The target is a DUF2190 domain-containing protein from Bacillota, and the sequence used here may be just one domain of it.

Target sequence: MSISFKGFGEKAATFKAGEGLTAGVPVKAGAGYTAAPCAAGDLFCGVSLNVDGGYAAVQLSGFAVLPYTGTAPSAGYNALAADGSGGVKVLEGGRVLLVVHVDETAKTVGVMM

The starting design is a 66-residue minibinder: VRIYKEDGNYKVENDDDGDRKVISLAYESYDNRWTILLRRGDEVFTVIIHASSPEEVEEAIRELLA

Modelled complex:
Amino acid sequence: MSISFKGFGEKAATFKAGEGLTAGVPVKAGAGYTAAPCAAGDLFCGVSLNVDGGYAAVQLSGFAVLPYTGTAPSAGYNALAADGSGGVKVLEGGRVLLVVHVDETAKTVGVMM
Amino acid sequence: VRIYKEDGNYKVENDDDGDRKVISLAYESYDNRWTILLRRGDEVFTVIIHASSPEEVEEAIRELLA
Repeated sequence: MSISFKGFGEKAATFKAGEGLTAGVPVKAGAGYTAAPCAAGDLFCGVSLNVDGGYAAVQLSGFAVLPYTGTAPSAGYNALAADGSGGVKVLEGGRVLLVVHVDETAKTVGVMM
Repeated sequence: VRIYKEDGNYKVENDDDGDRKVISLAYESYDNRWTILLRRGDEVFTVIIHASSPEEVEEAIRELLA
């Protein structure tokens, strides 16, 4: 028997898709209800789930799994920022989030937003 | 509406080209999550459905577009 946070607390909203935005990446809010891709070091407001037709479905809260680069996060609170390549990295000044799981083989982190 | 698989990816076929249709859907097998961009008139909505069967998703979409 295992514990899973899949789907827990997820809330999503529809944004206009910013230029170059793809699904599965950290996003930041832009003007006019636009979700934009993050640069390295940016604070992110959510994660894109589906991007098509000029629209983006963005998850703003709840459990999310994201790729990471750099130092592996650890269970507990970590300061996380966008890594500029579609994932996150541990960075002082980043968004402090509860990390509940780290997969060092797949290089993914499970966070509660 | 009809969801079908093409080259390993799920696709959607709308019944017509009106303003009540699926714009796009994405499926993540990790948690059986379907993220749907749905048009109803002048508005576009995100709908998230957790289901292992595309047939269940089709039925839910038909109700949402009715």

The target's site is built mainly from strands, spanning Ala12 to Thr14, much of Leu49 to Gln59, and Phe63 to Val65, with Lys6 and Glu10 in loops alongside. Every structure and every effect on binding below comes from a model's prediction of the interface, and none is measured.

Trial 1 applies Tyr30Phe/Thr35Glu/Leu37Phe to the starting design, and the predicted effect is negative. Originally, the binder's loop residue Tyr30 lies against target Lys6 and Val65, while its strand residue Thr35 touches Leu49 and makes a backbone hydrogen bond to Asn50. Binder Leu37 rests on target Asn50, Tyr55 and Ala57. The variant cannot be placed reliably, so the responsible change is unknown.

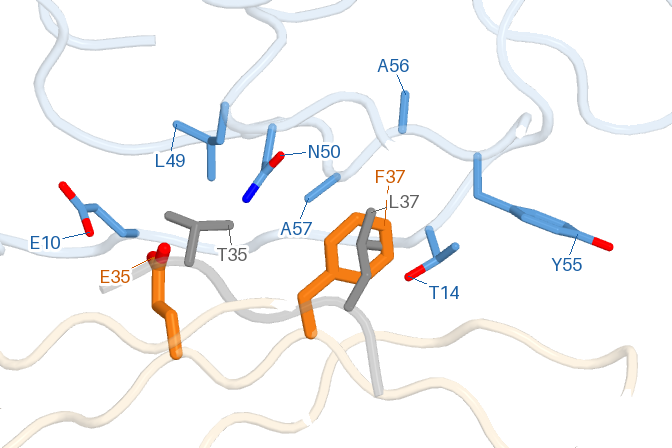
Leu37Phe and Thr35Glu are shown near target Leu49, Asn50, Tyr55 and Ala57, with old side chains gray, new ones orange and target residues blue. In every panel, a dashed line is a polar contact in that particular model; the description keeps to bonds found in a majority of the models.

Trial 2, Arg39Leu, leaves predicted binding about the same. Leucine cannot make the arginine's hydrogen bond to target Tyr55, which suggests that this bond contributes little.

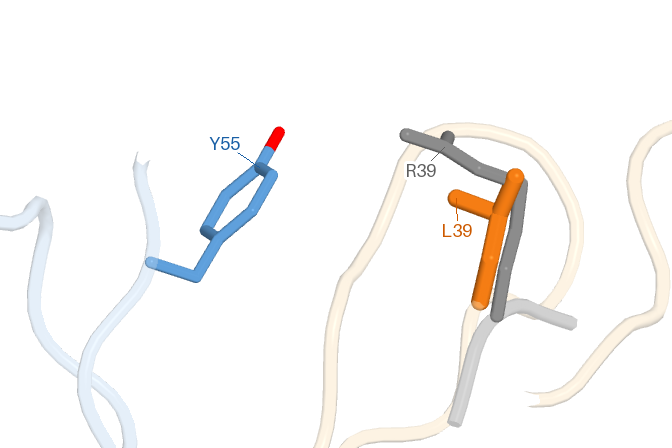
Arg39Leu is shown with target Tyr55.

With Leu37Ala in trial 3, the modelled interface deteriorates. No dependable bound arrangement emerges. Alanine is probably too short to cover the patch around target Tyr55 and Ala57 that leucine buries.

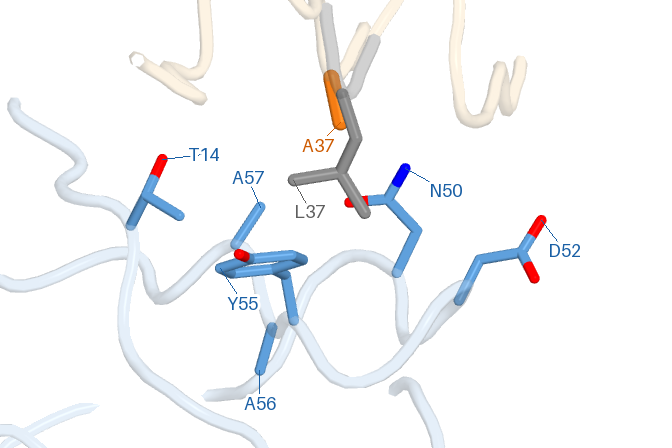
Leu37Ala is shown with target Asn50, Tyr55 and Ala57.

Trial 4 makes His50Tyr, and the predicted effect is neutral. Both polar rings lie against target Glu10 and hydrogen-bond to it. Tyrosine also reaches target Gly7, without evident benefit.

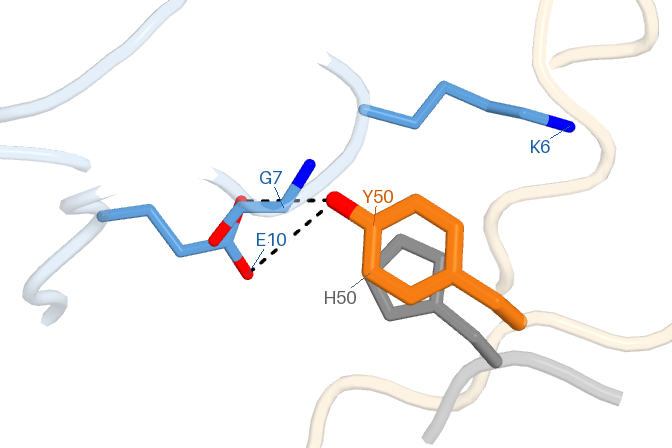
His50Tyr is shown with target Lys6, Gly7 and Glu10.

In trial 5, Ala26Leu/Phe45Met, predicted binding is essentially unchanged. Leucine keeps alanine's contact with target Asn50 and adds Leu49, so there appears to be room for a larger side chain. Binder position 45 only grazes target Thr14 either way.

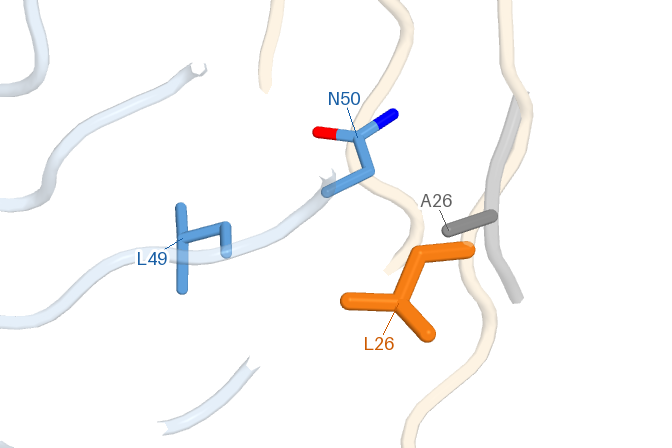
Ala26Leu is shown with target Leu49 and Asn50.

Trial 6 is Ile48Leu, and the modelled interface holds level. Leucine stays against target Glu10 and adds Ala12, while binder Leu37 loses contact with target Asn50, perhaps offsetting the gain.

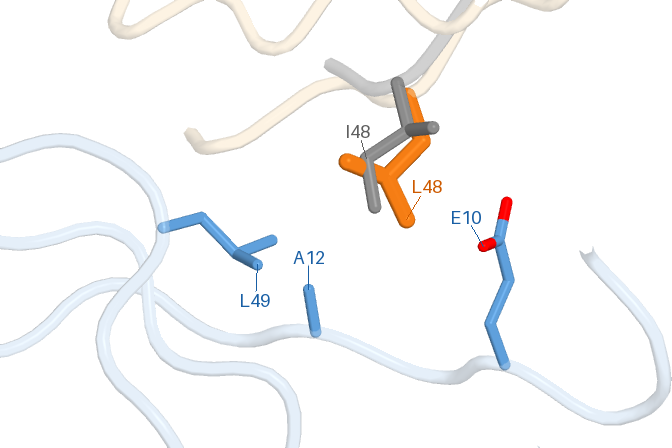
Ile48Leu is shown with target Glu10, Ala12 and Leu49.

For Tyr30Phe/Leu37Val/Ile48Val in trial 7, predicted binding is weaker. The changes remove a hydroxyl and shorten the side chains facing target Tyr55 and Glu10, and the binder's placement becomes uncertain. Poorer filling at position 37 would agree with the alanine result, but cannot be separated from the other changes.

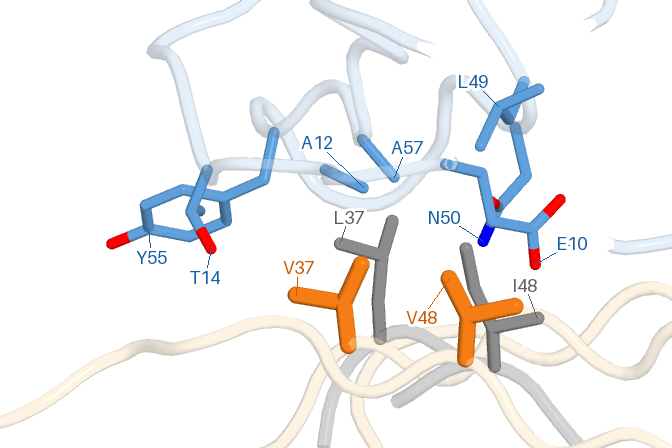
Leu37Val and Ile48Val are shown with target Glu10, Asn50, Tyr55 and Ala57.

Trial 8 introduces Asn14Thr/Ile23Arg/Asp31Lys, and the predicted effect is positive. In the binder's loop, Asp31 merely rests on target Lys6, whereas Lys31 forms a salt bridge with Glu10 and hydrogen-bonds to the backbones of Phe8 and Phe63. Neighboring Tyr30 now lies along target Phe63 and Ala64 and hydrogen-bonds to the Val65 backbone.

Binder Arg23 keeps isoleucine's contact with target Tyr55, adding a salt bridge to Asp52 and a hydrogen bond to the Gly53 backbone. Binder position 14 has no lasting contact before or after. Pairing positive charges with the target's acids is a plausible explanation, though no single change can take the credit. This becomes the best design so far.

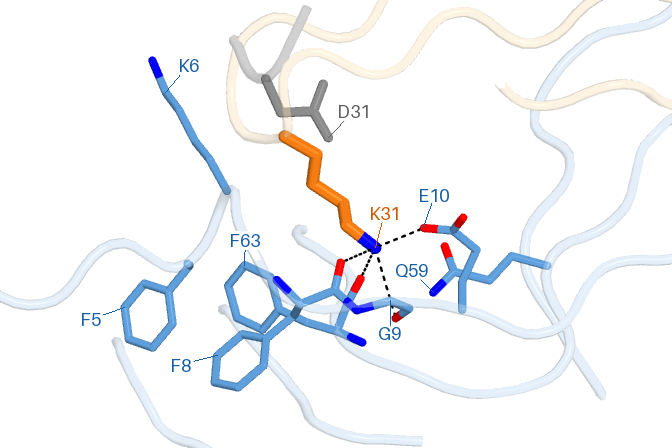
Asp31Lys is shown with target Lys6, Phe8, Glu10, Gln59 and Phe63.

With Ile36Leu/Phe45Trp in trial 9, the modelled interface improves. Before and after, these strand positions only brush target Asn50 and Thr14, respectively. However, binder Val44 gains a backbone hydrogen bond and packing with target Thr14, while binder Ile48 slips from Glu10. The effect may be indirect, through how the binder's strands sit. Both changes are carried forward.

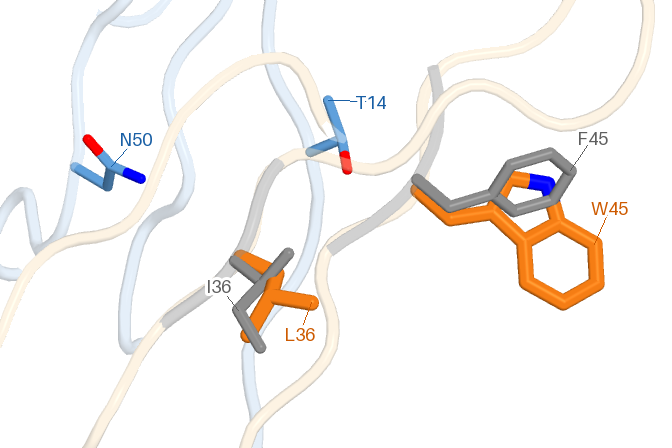
Phe45Trp and Ile36Leu are shown with target Thr14 and Asn50.

Trial 10 applies Ile48Leu to this updated design, and predicted binding is stronger. Isoleucine now only skims target Glu10 and Leu49, and leucine, which branches farther from the backbone, restores packing on Glu10. Binder Leu37 also gains target Ala56, although Lys31 loses its bond to target Phe8. The change is kept. It was neutral in trial 6, perhaps because isoleucine still reached Glu10 there.

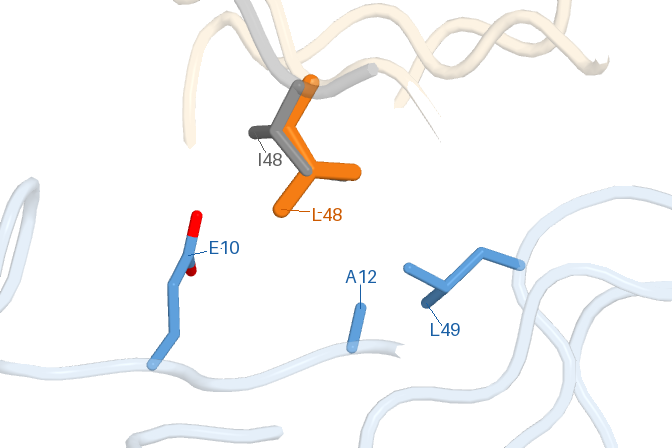
Ile48Leu is shown with target Glu10, Ala12 and Leu49.

In trial 11, Glu28Asp/Lys31Asn, the predicted effect is negative. Short, neutral asparagine gives up lysine's salt bridge to target Glu10 and its hydrogen bonds to Gln59 and the Phe63 backbone. Binder Tyr30 also trades its bond to target Val65 for one to Lys6. Binder Glu28 had only a faint contact with target Leu49, so losing the lysine is the likelier cause.

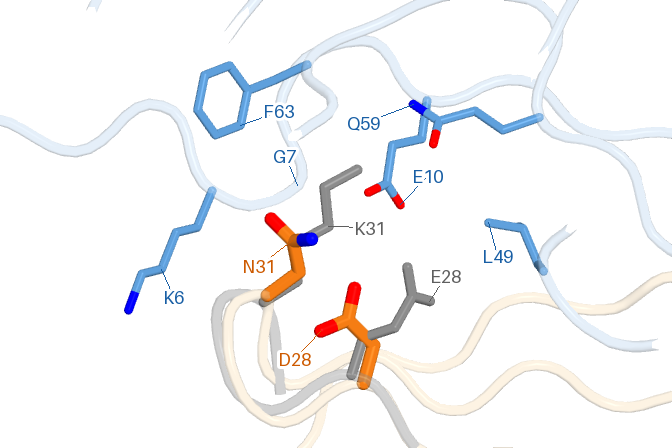
Lys31Asn and Glu28Asp are shown with target Glu10, Leu49, Gln59 and Phe63.

Trial 12 tests Thr14Asn/Tyr30Asp/Lys31Arg, and predicted binding is much weaker. Aspartate loses tyrosine's hold on target Phe63 and Val65. Arginine, despite its positive charge, rests on target Lys6 without bridging to Glu10. Binder position 14 remains out of steady contact, while binder Ser24 loses a backbone bond to target Asn50, suggesting that the disturbance spreads beyond the loop.

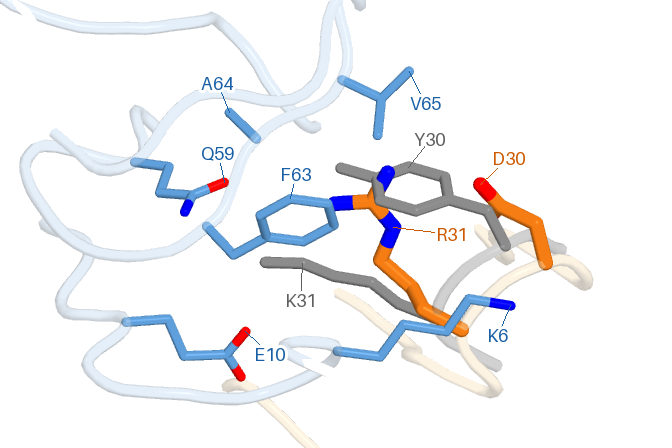
Lys31Arg and Tyr30Asp are shown with target Lys6, Glu10, Phe63 and Val65.

With Leu25Phe/Tyr30Leu in trial 13, the modelled interface deteriorates sharply. Leu30 touches target Lys6 and Val65 but loses Phe63 and the hydrogen bond to Val65. Binder Phe25 engages target Asn50, which Leu25 hardly reached, and takes over the backbone bond from binder Ser24. The binder seems to have shifted, and its new contacts do not compensate.

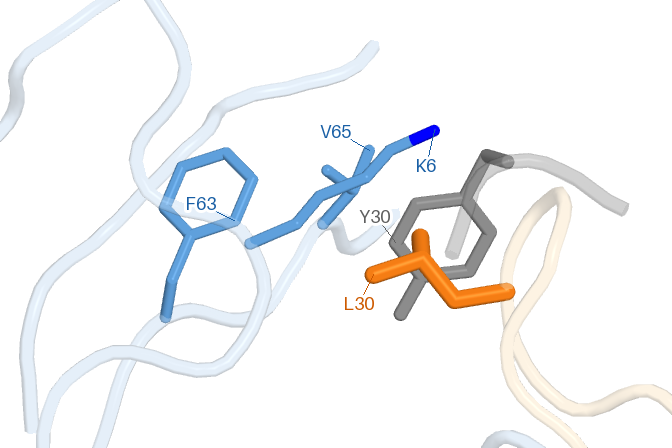
Tyr30Leu is shown with target Lys6, Phe63 and Val65, with the old binder laid onto the new pose.

Trial 14 makes Tyr30Met alone, and the predicted effect is strongly negative. Methionine leaves target Phe63 and Val65 and only grazes Lys6. This isolates the importance of the tyrosine, since a flexible hydrophobic chain apparently cannot replace its flat ring and hydroxyl.

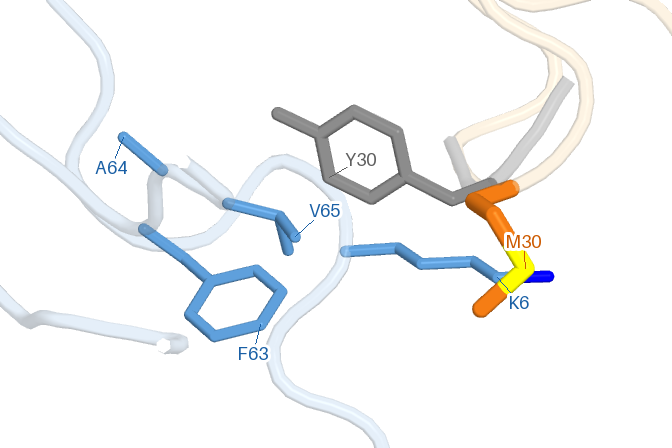
Tyr30Met is shown with target Lys6, Phe63, Ala64 and Val65.

For Ala26Gly/Tyr30Phe/Arg33Lys in trial 15, predicted binding is far weaker. Phenylalanine still lies on target Phe63 and Val65 but lacks the hydrogen bond to the Val65 backbone. Lys33 preserves arginine's links to target Glu10 and Gln59 but loses Leu49, and Gly26 gives up packing on target Asn50. The missing hydroxyl may matter, but these losses cannot be weighed separately.

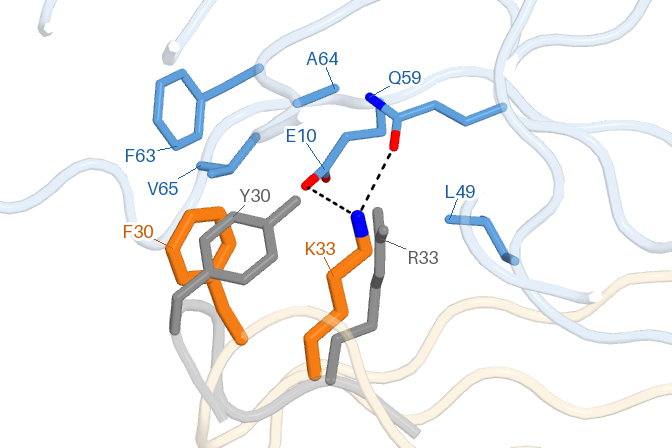
Arg33Lys and Tyr30Phe are shown with target Glu10, Leu49, Gln59, Phe63 and Val65.

Trial 16 combines Tyr30Leu/Leu36Ala/Val44Met, and the modelled interface deteriorates greatly. Met44 retains valine's contacts with target Thr14 and Tyr55, and binder position 36 stays marginal. Leu30 abandons target Phe63 and Val65 for a backbone bond to Lys6, making the loss of tyrosine the main suspect.

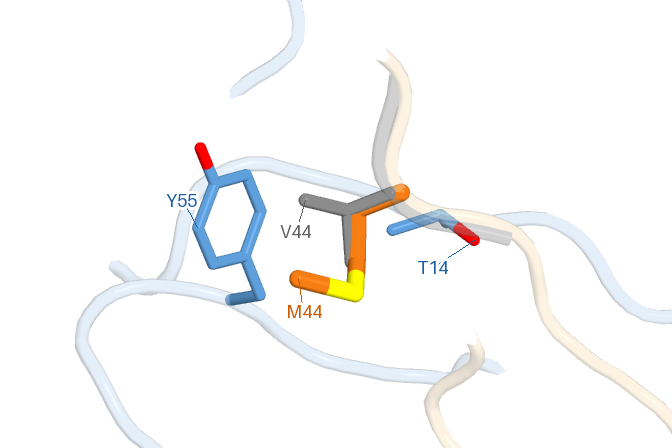
Val44Met is shown with target Thr14 and Tyr55.

The best design overall comes from trial 10 and carries Asn14Thr/Ile23Arg/Asp31Lys/Ile36Leu/Phe45Trp/Ile48Leu. Its interface is modelled with confidence, and its predicted binding is much stronger than the starting design's.

Final sequence: VRIYKEDGNYKVETDDDGDRKVRSLAYESYKNRWTLLLRRGDEVWTVLIHASSPEEVEEAIRELLA

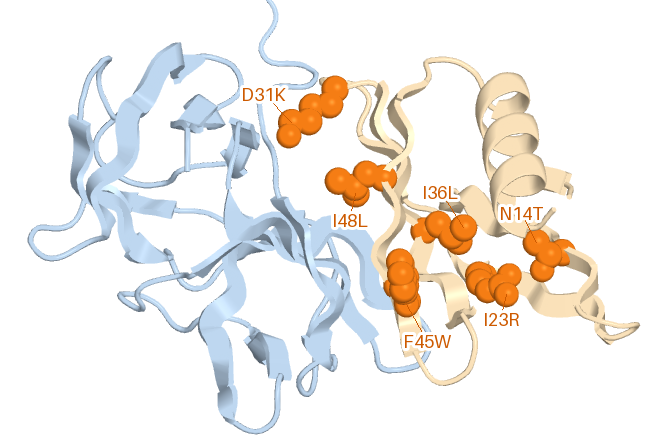
The whole final complex is shown with the target pale blue, the binder pale orange and the side chains that differ from the start as orange spheres.

For this target, the predictions favor a binder whose strands make backbone hydrogen bonds to it, with binder Ser24 and Thr35 meeting target Asn50, and binder Val44 and Thr46 meeting target Thr14. Between them, binder position 37 is best served by leucine covering the target's Tyr55 to Ala57 patch. In the loop, the predictions favor tyrosine at position 30, against target Phe63 and Val65, and lysine at 31, which joins binder Arg33 in pairing with target Glu10 and Gln59. Leucine at 48 and a polar ring at 50 complete the contacts around Glu10. Binder Arg23 arrives with an improvement but holds no steady contact in the final model, so its role is less certain.

The predictions argue against replacing binder Tyr30, shrinking Leu37 or exchanging Lys31, though the evidence on lysine comes only from combined changes. Extra contacts alone, as with a larger residue at binder position 26 or 50, bring no predicted gain.